Target, exonuclease RNase T and DNA polymerase III from Ferrimonas (possibly a single domain): MDLQFPLARWRNKVPQFEAFYEAGGPRSGADYREQPMLALDLELTGLDVRQDAILSIAAVPIIRGRLVLAQSWHQLVSIDGGVGQSATIHGIHDRHLTDAQPLEQALLALLPQLAGRVLVCHHGGLDLGFLQAGFQHHFGQGLPLKVIDTLKIEQRRLERQGTVLKADSLRLAQCRRRYGLPDYPGHHALVDAIACGELLLAQASALAGRRPLSIGNLLAMSR

Starting design, a 93-residue minibinder: KKKEDYTEEDKKQVEQMLQDVKDMKEFLDREALRLMDAYGADPDLDDPDNDSEETKRKEKDHYDSLDLIEDTFAELDIIEAQLDHFFVKNFLN

The site combined exposed basic side chains (target R50, K146, R156, R160, R211 and R223) with nonpolar patches around target F5, P144 and A220. The binder met it with two helices and the loop between them. All structures and all gains or losses in binding were computed, and none was checked by experiment. Residues below belong to the binder unless assigned to the target.

The first trial, A81Q, was predicted to impair binding severely relative to the starting design. In helix 2, A81 had rested against target Q132, whereas the glutamine variant could not be placed reliably. The helix may lie too close to the target here for a longer side chain.

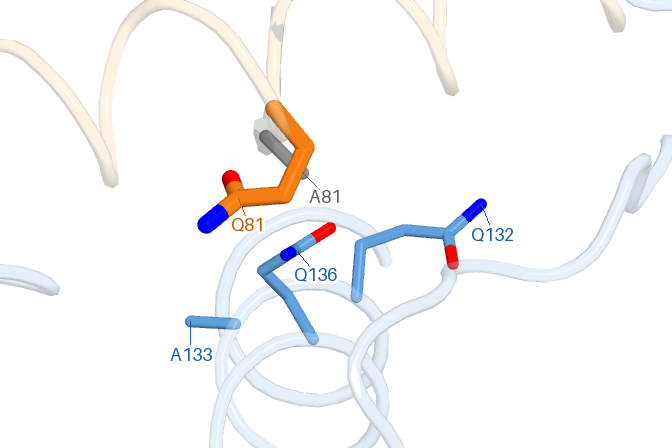
A81Q with target Q132, A133 and Q136, showing the old side chain in gray, the new in orange and target residues in blue. Dashes in these pictures mark polar contacts in a single prediction; the text follows the consensus of the predictions, so the two can differ.

Combining E70K and D84L in helix 2 also greatly impaired predicted binding. E70 had touched target K146 and L219 and formed a salt bridge with target R223, while D84 had paired with target R50. No dependable binding mode emerged. Losing two acids opposite basic residues is a plausible cause, although neither substitution was tested alone.

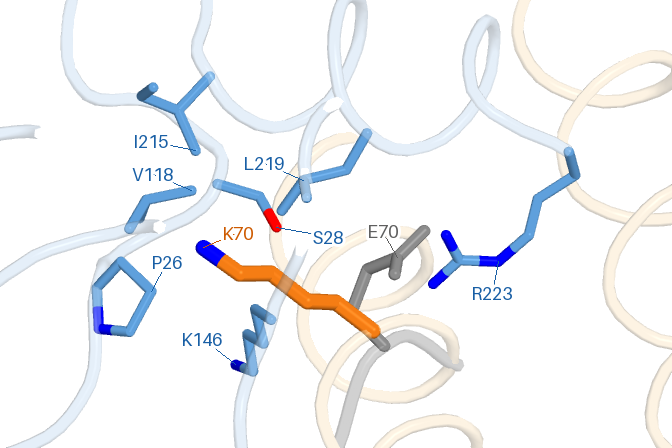
E70K, overlaid on the earlier pose, with target K146, L219 and R223.

For F73I with F87Y, the prediction was again much weaker binding. These helix 2 phenylalanines had lain against target R223 and R50, respectively, and the variant's placement was uncertain. Aromatic rings can stack on arginine, so removing one ring or adding a hydroxyl to the other may have disturbed that fit.

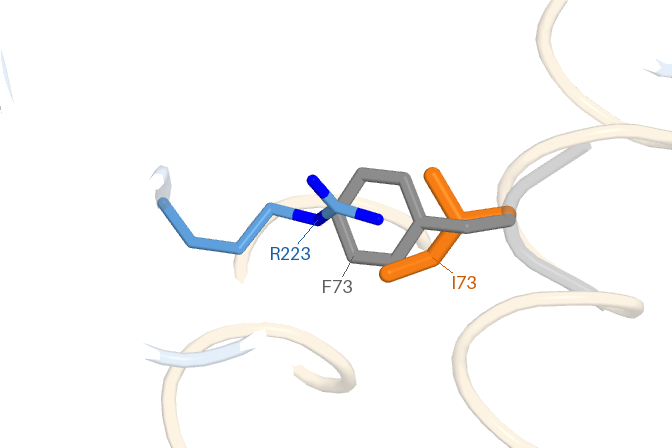
F73I, overlaid on the earlier pose, with target R223.

Q82E was predicted to improve binding greatly, and the variant became the running best. In helix 2, Q82 had packed against target Q136, which the glutamate only grazed, and I79 lost its contact with target F5. These contacts do not explain the gain, though extra negative charge may suit so basic a site.

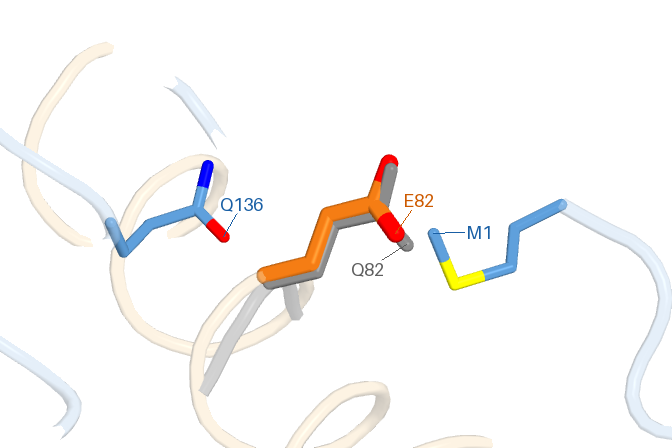
Q82E with target M1 and Q136.

On this background, D67W was predicted to impair binding sharply. From helix 2, D67 had hydrogen-bonded to both the backbone and the side chain of target S28. The variant found no convincing position, probably because a bulky indole cannot reproduce the close polar contacts of a small carboxylate.

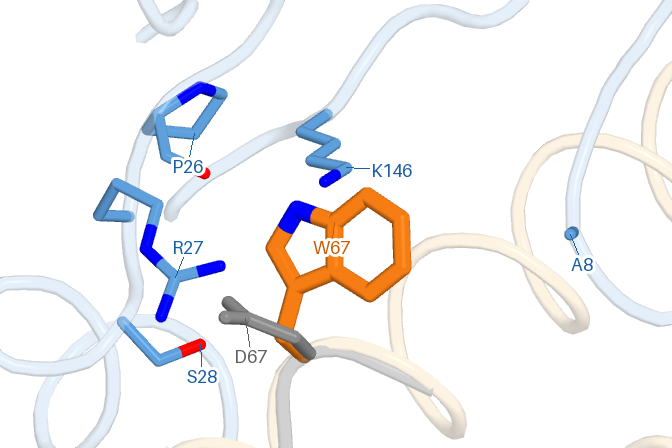
D67W, overlaid on the earlier pose, with target R27, S28 and K146.

G40E improved predicted binding and was carried forward. The helix 1 glycine had made no persistent target contact, whereas glutamate formed salt bridges with target R156 and R160, the likely source of the gain. In addition, D37 paired with target R156, H62 hydrogen-bonded to target N217, and A32 met target R223.

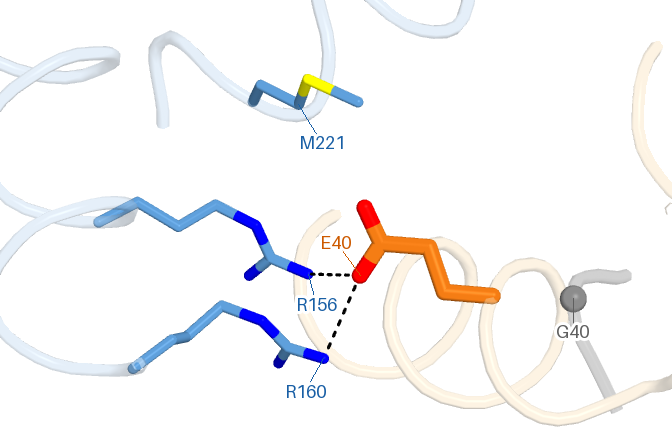
G40E with target R156, R160 and M221.

The loop substitution L45A was predicted to impair binding and was not kept. Its backbone hydrogen bond to target R211 survived. However, D37 and E40 both lost their salt bridges to target R156, which now touched L33, and A32 parted from target R223. The leucine may therefore help indirectly to position helix 1.

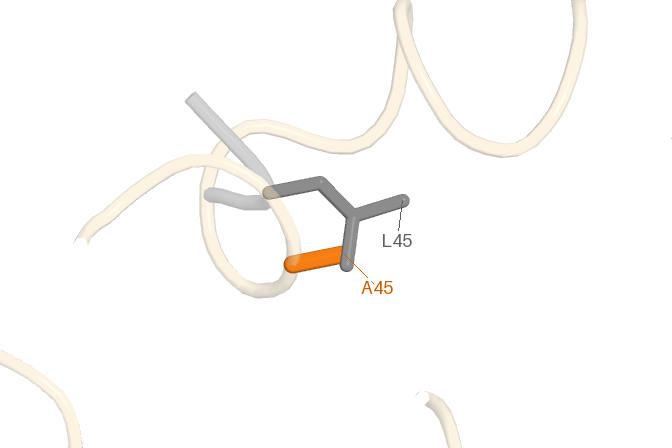
L45A, with no target residue near enough to be drawn.

H85Y left predicted binding essentially unchanged, and the running best stood. Tyrosine lay against target Q136 and H137 just as histidine had, suggesting that either ring fits this helix 2 position.

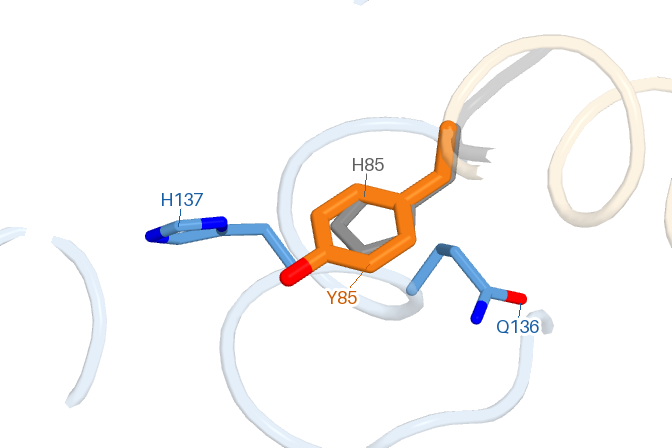
H85Y with target Q136 and H137.

With L66F, binding was predicted to be strongly impaired. The helix 2 leucine had sat against target G216 and A220, and phenylalanine additionally reached target S28. Elsewhere, E40 lost its bridge to target R156, L45 its hydrogen bond to target R211, and A32 its contact with target R223, while L33 met target R156 and D46 paired with target R211. A rigid ring against such small residues may have shifted the surrounding interface.

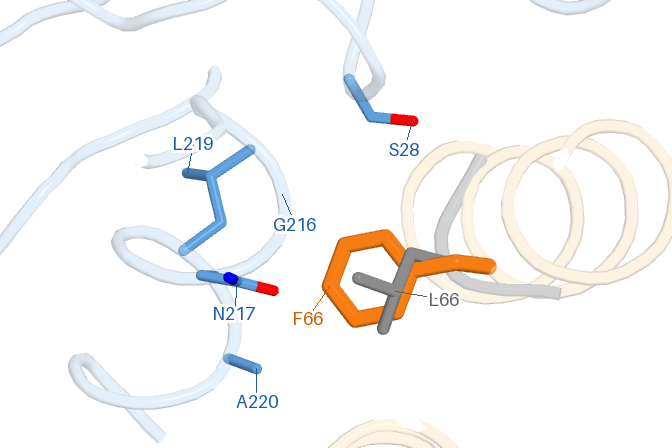
L66F with target S28, G216 and A220.

Together, E40D and V88Q were predicted to impair binding severely. The shorter acid paired with target R211 in place of target R156 and R160, and D37 also lost target R156. In helix 2, Q88 touched target R50 as valine had. Among other shifts, D71 and A74 met target F5. Reduced reach at position 40 could explain the result, but a cost from V88Q cannot be excluded.

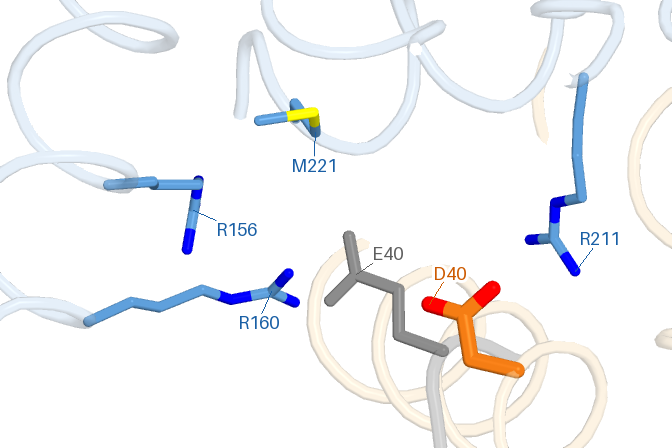
E40D with target R156, R160, R211 and M221.

D46W made little difference to predicted binding and was set aside. In the running best, this loop aspartate formed a salt bridge with target R210, while tryptophan merely brushed target R211. The bridge thus appeared dispensable.

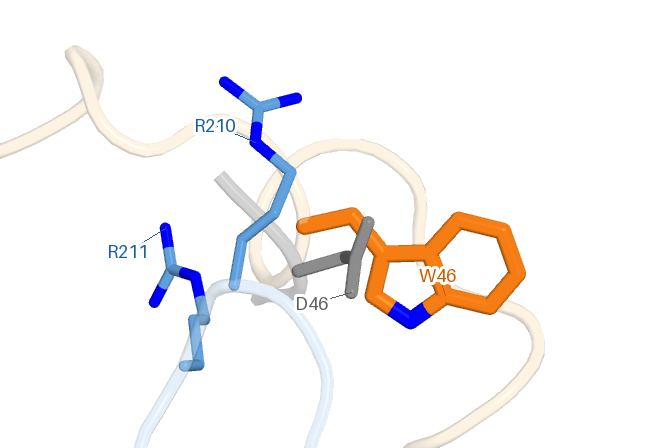
D46W with target R210 and R211.

The neighbouring substitution D47R was likewise predicted to be neutral and was not retained. Both residues hydrogen-bonded to target R211 through their own backbone, which may explain why a charge reversal was tolerated.

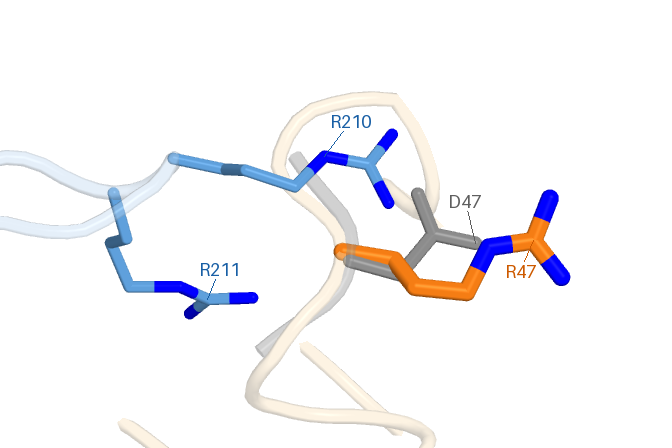
D47R with target R210 and R211.

M36L with D46Q was predicted to improve binding, and both entered the running best. In helix 1, leucine kept the methionine's contacts with target N217, A220 and M221 and added target R156. Q46 gave up the bridge to target R210 and only skimmed target R211, while A32 lost target R223 and L66 lost target A220. Leucine may fit this partly nonpolar patch better, but the two contributions were not separated.

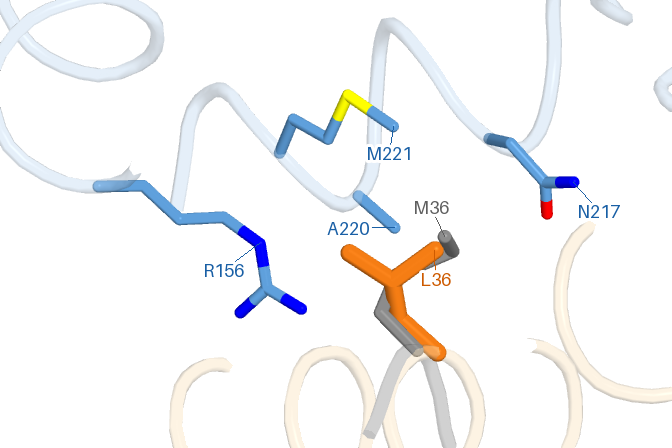
M36L with target R156, N217, A220 and M221.

After D29E, predicted binding was about the same, so aspartate stayed. Either acid in this helix 1 position leaned on target R223 without forming a salt bridge, and the longer one seemed to add nothing. Y39 lost its contact with target N217.

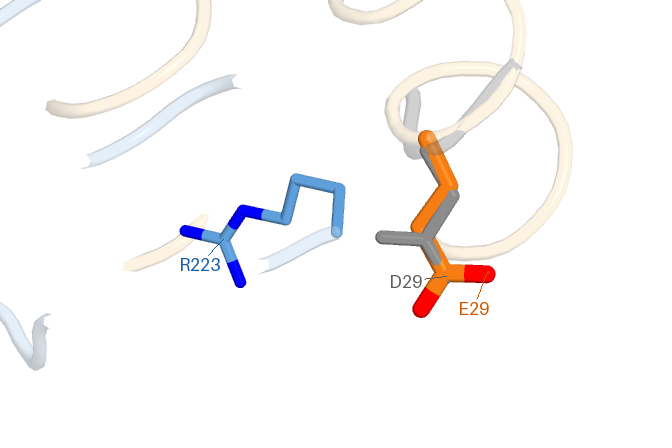
D29E with target R223.

Pairing L66Q with H85R had no appreciable effect on predicted binding, and neither was adopted. Q66 stayed against target G216 and hydrogen-bonded to its backbone and to target N217. R85 kept the histidine's contacts and added a hydrogen bond to target H137, and D67 gained a backbone bond to target S28. However, Y63 lost its hydrogen bonds to target S214 and N217, so gains and losses may have cancelled.

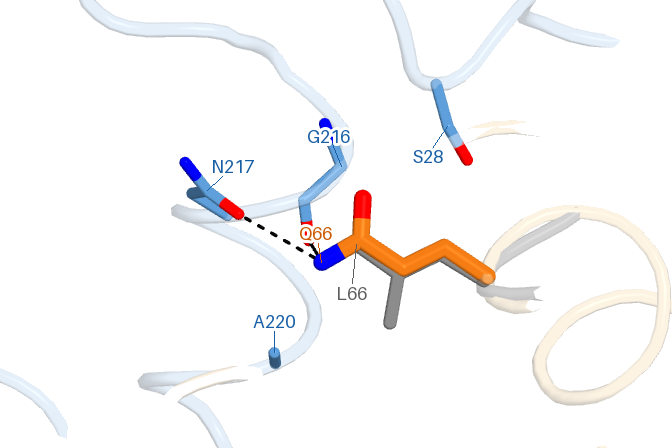
L66Q with target S28, G216, N217 and A220.

D29W with Y63T was predicted to impair binding greatly, and the binder adopted a different pose. Y63, in helix 2, had covered target S28, G29 and S214 and hydrogen-bonded to target S214 and N217, whereas threonine scarcely reached target W10. Position 29 moved from target R223 to target M1 and L3. Loss of the tyrosine, the new tryptophan or both could have driven the rearrangement.

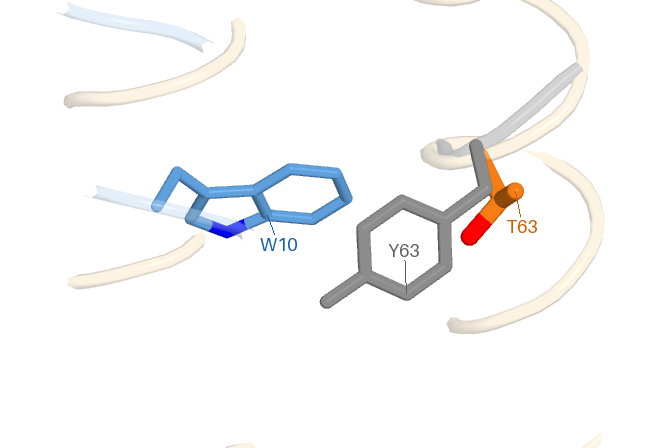
Y63T with target W10, the earlier binder overlaid on the new pose.

The best design overall carried M36L, G40E, D46Q and Q82E. It was predicted to bind far better than the starting design, with a confidently modelled interface.

Final sequence: KKKEDYTEEDKKQVEQMLQDVKDMKEFLDREALRLLDAYEADPDLQDPDNDSEETKRKEKDHYDSLDLIEDTFAELDIIEAELDHFFVKNFLN

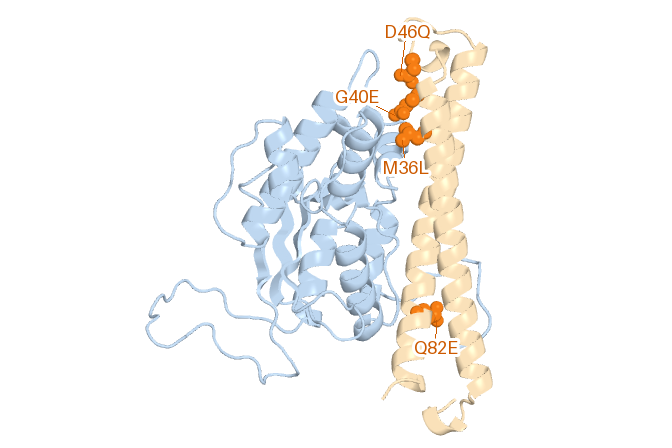
The final complex, with the target in pale blue, the binder in pale orange and side chains that differ from the start as orange spheres.

Overall, the predictions favored a binder that presents acids to this target's basic residues: D37 and E40 to target R156 and R160, E70 to target R223, D71 to target K146, and D84 to target R50. Glutamate was also preferred at position 82, despite little direct contact. Between the charged pairs, the favored design placed aliphatic L36 and L66 on the target surface from G216 to M221, hydrogen-bonding Y63 and D67 beside target S28, and aromatic F73 and F87 against target arginines. The loop did better with leucine than alanine at 45, while positions 29, 46, 47 and 85 tolerated some change. The predictions argued against a longer side chain at 81 and bulky rings at 66 or 67. On the weaker evidence of paired substitutions, they also discouraged shortening E40, removing the acids at 70 and 84, and replacing the aromatic residues at 63, 73 and 87.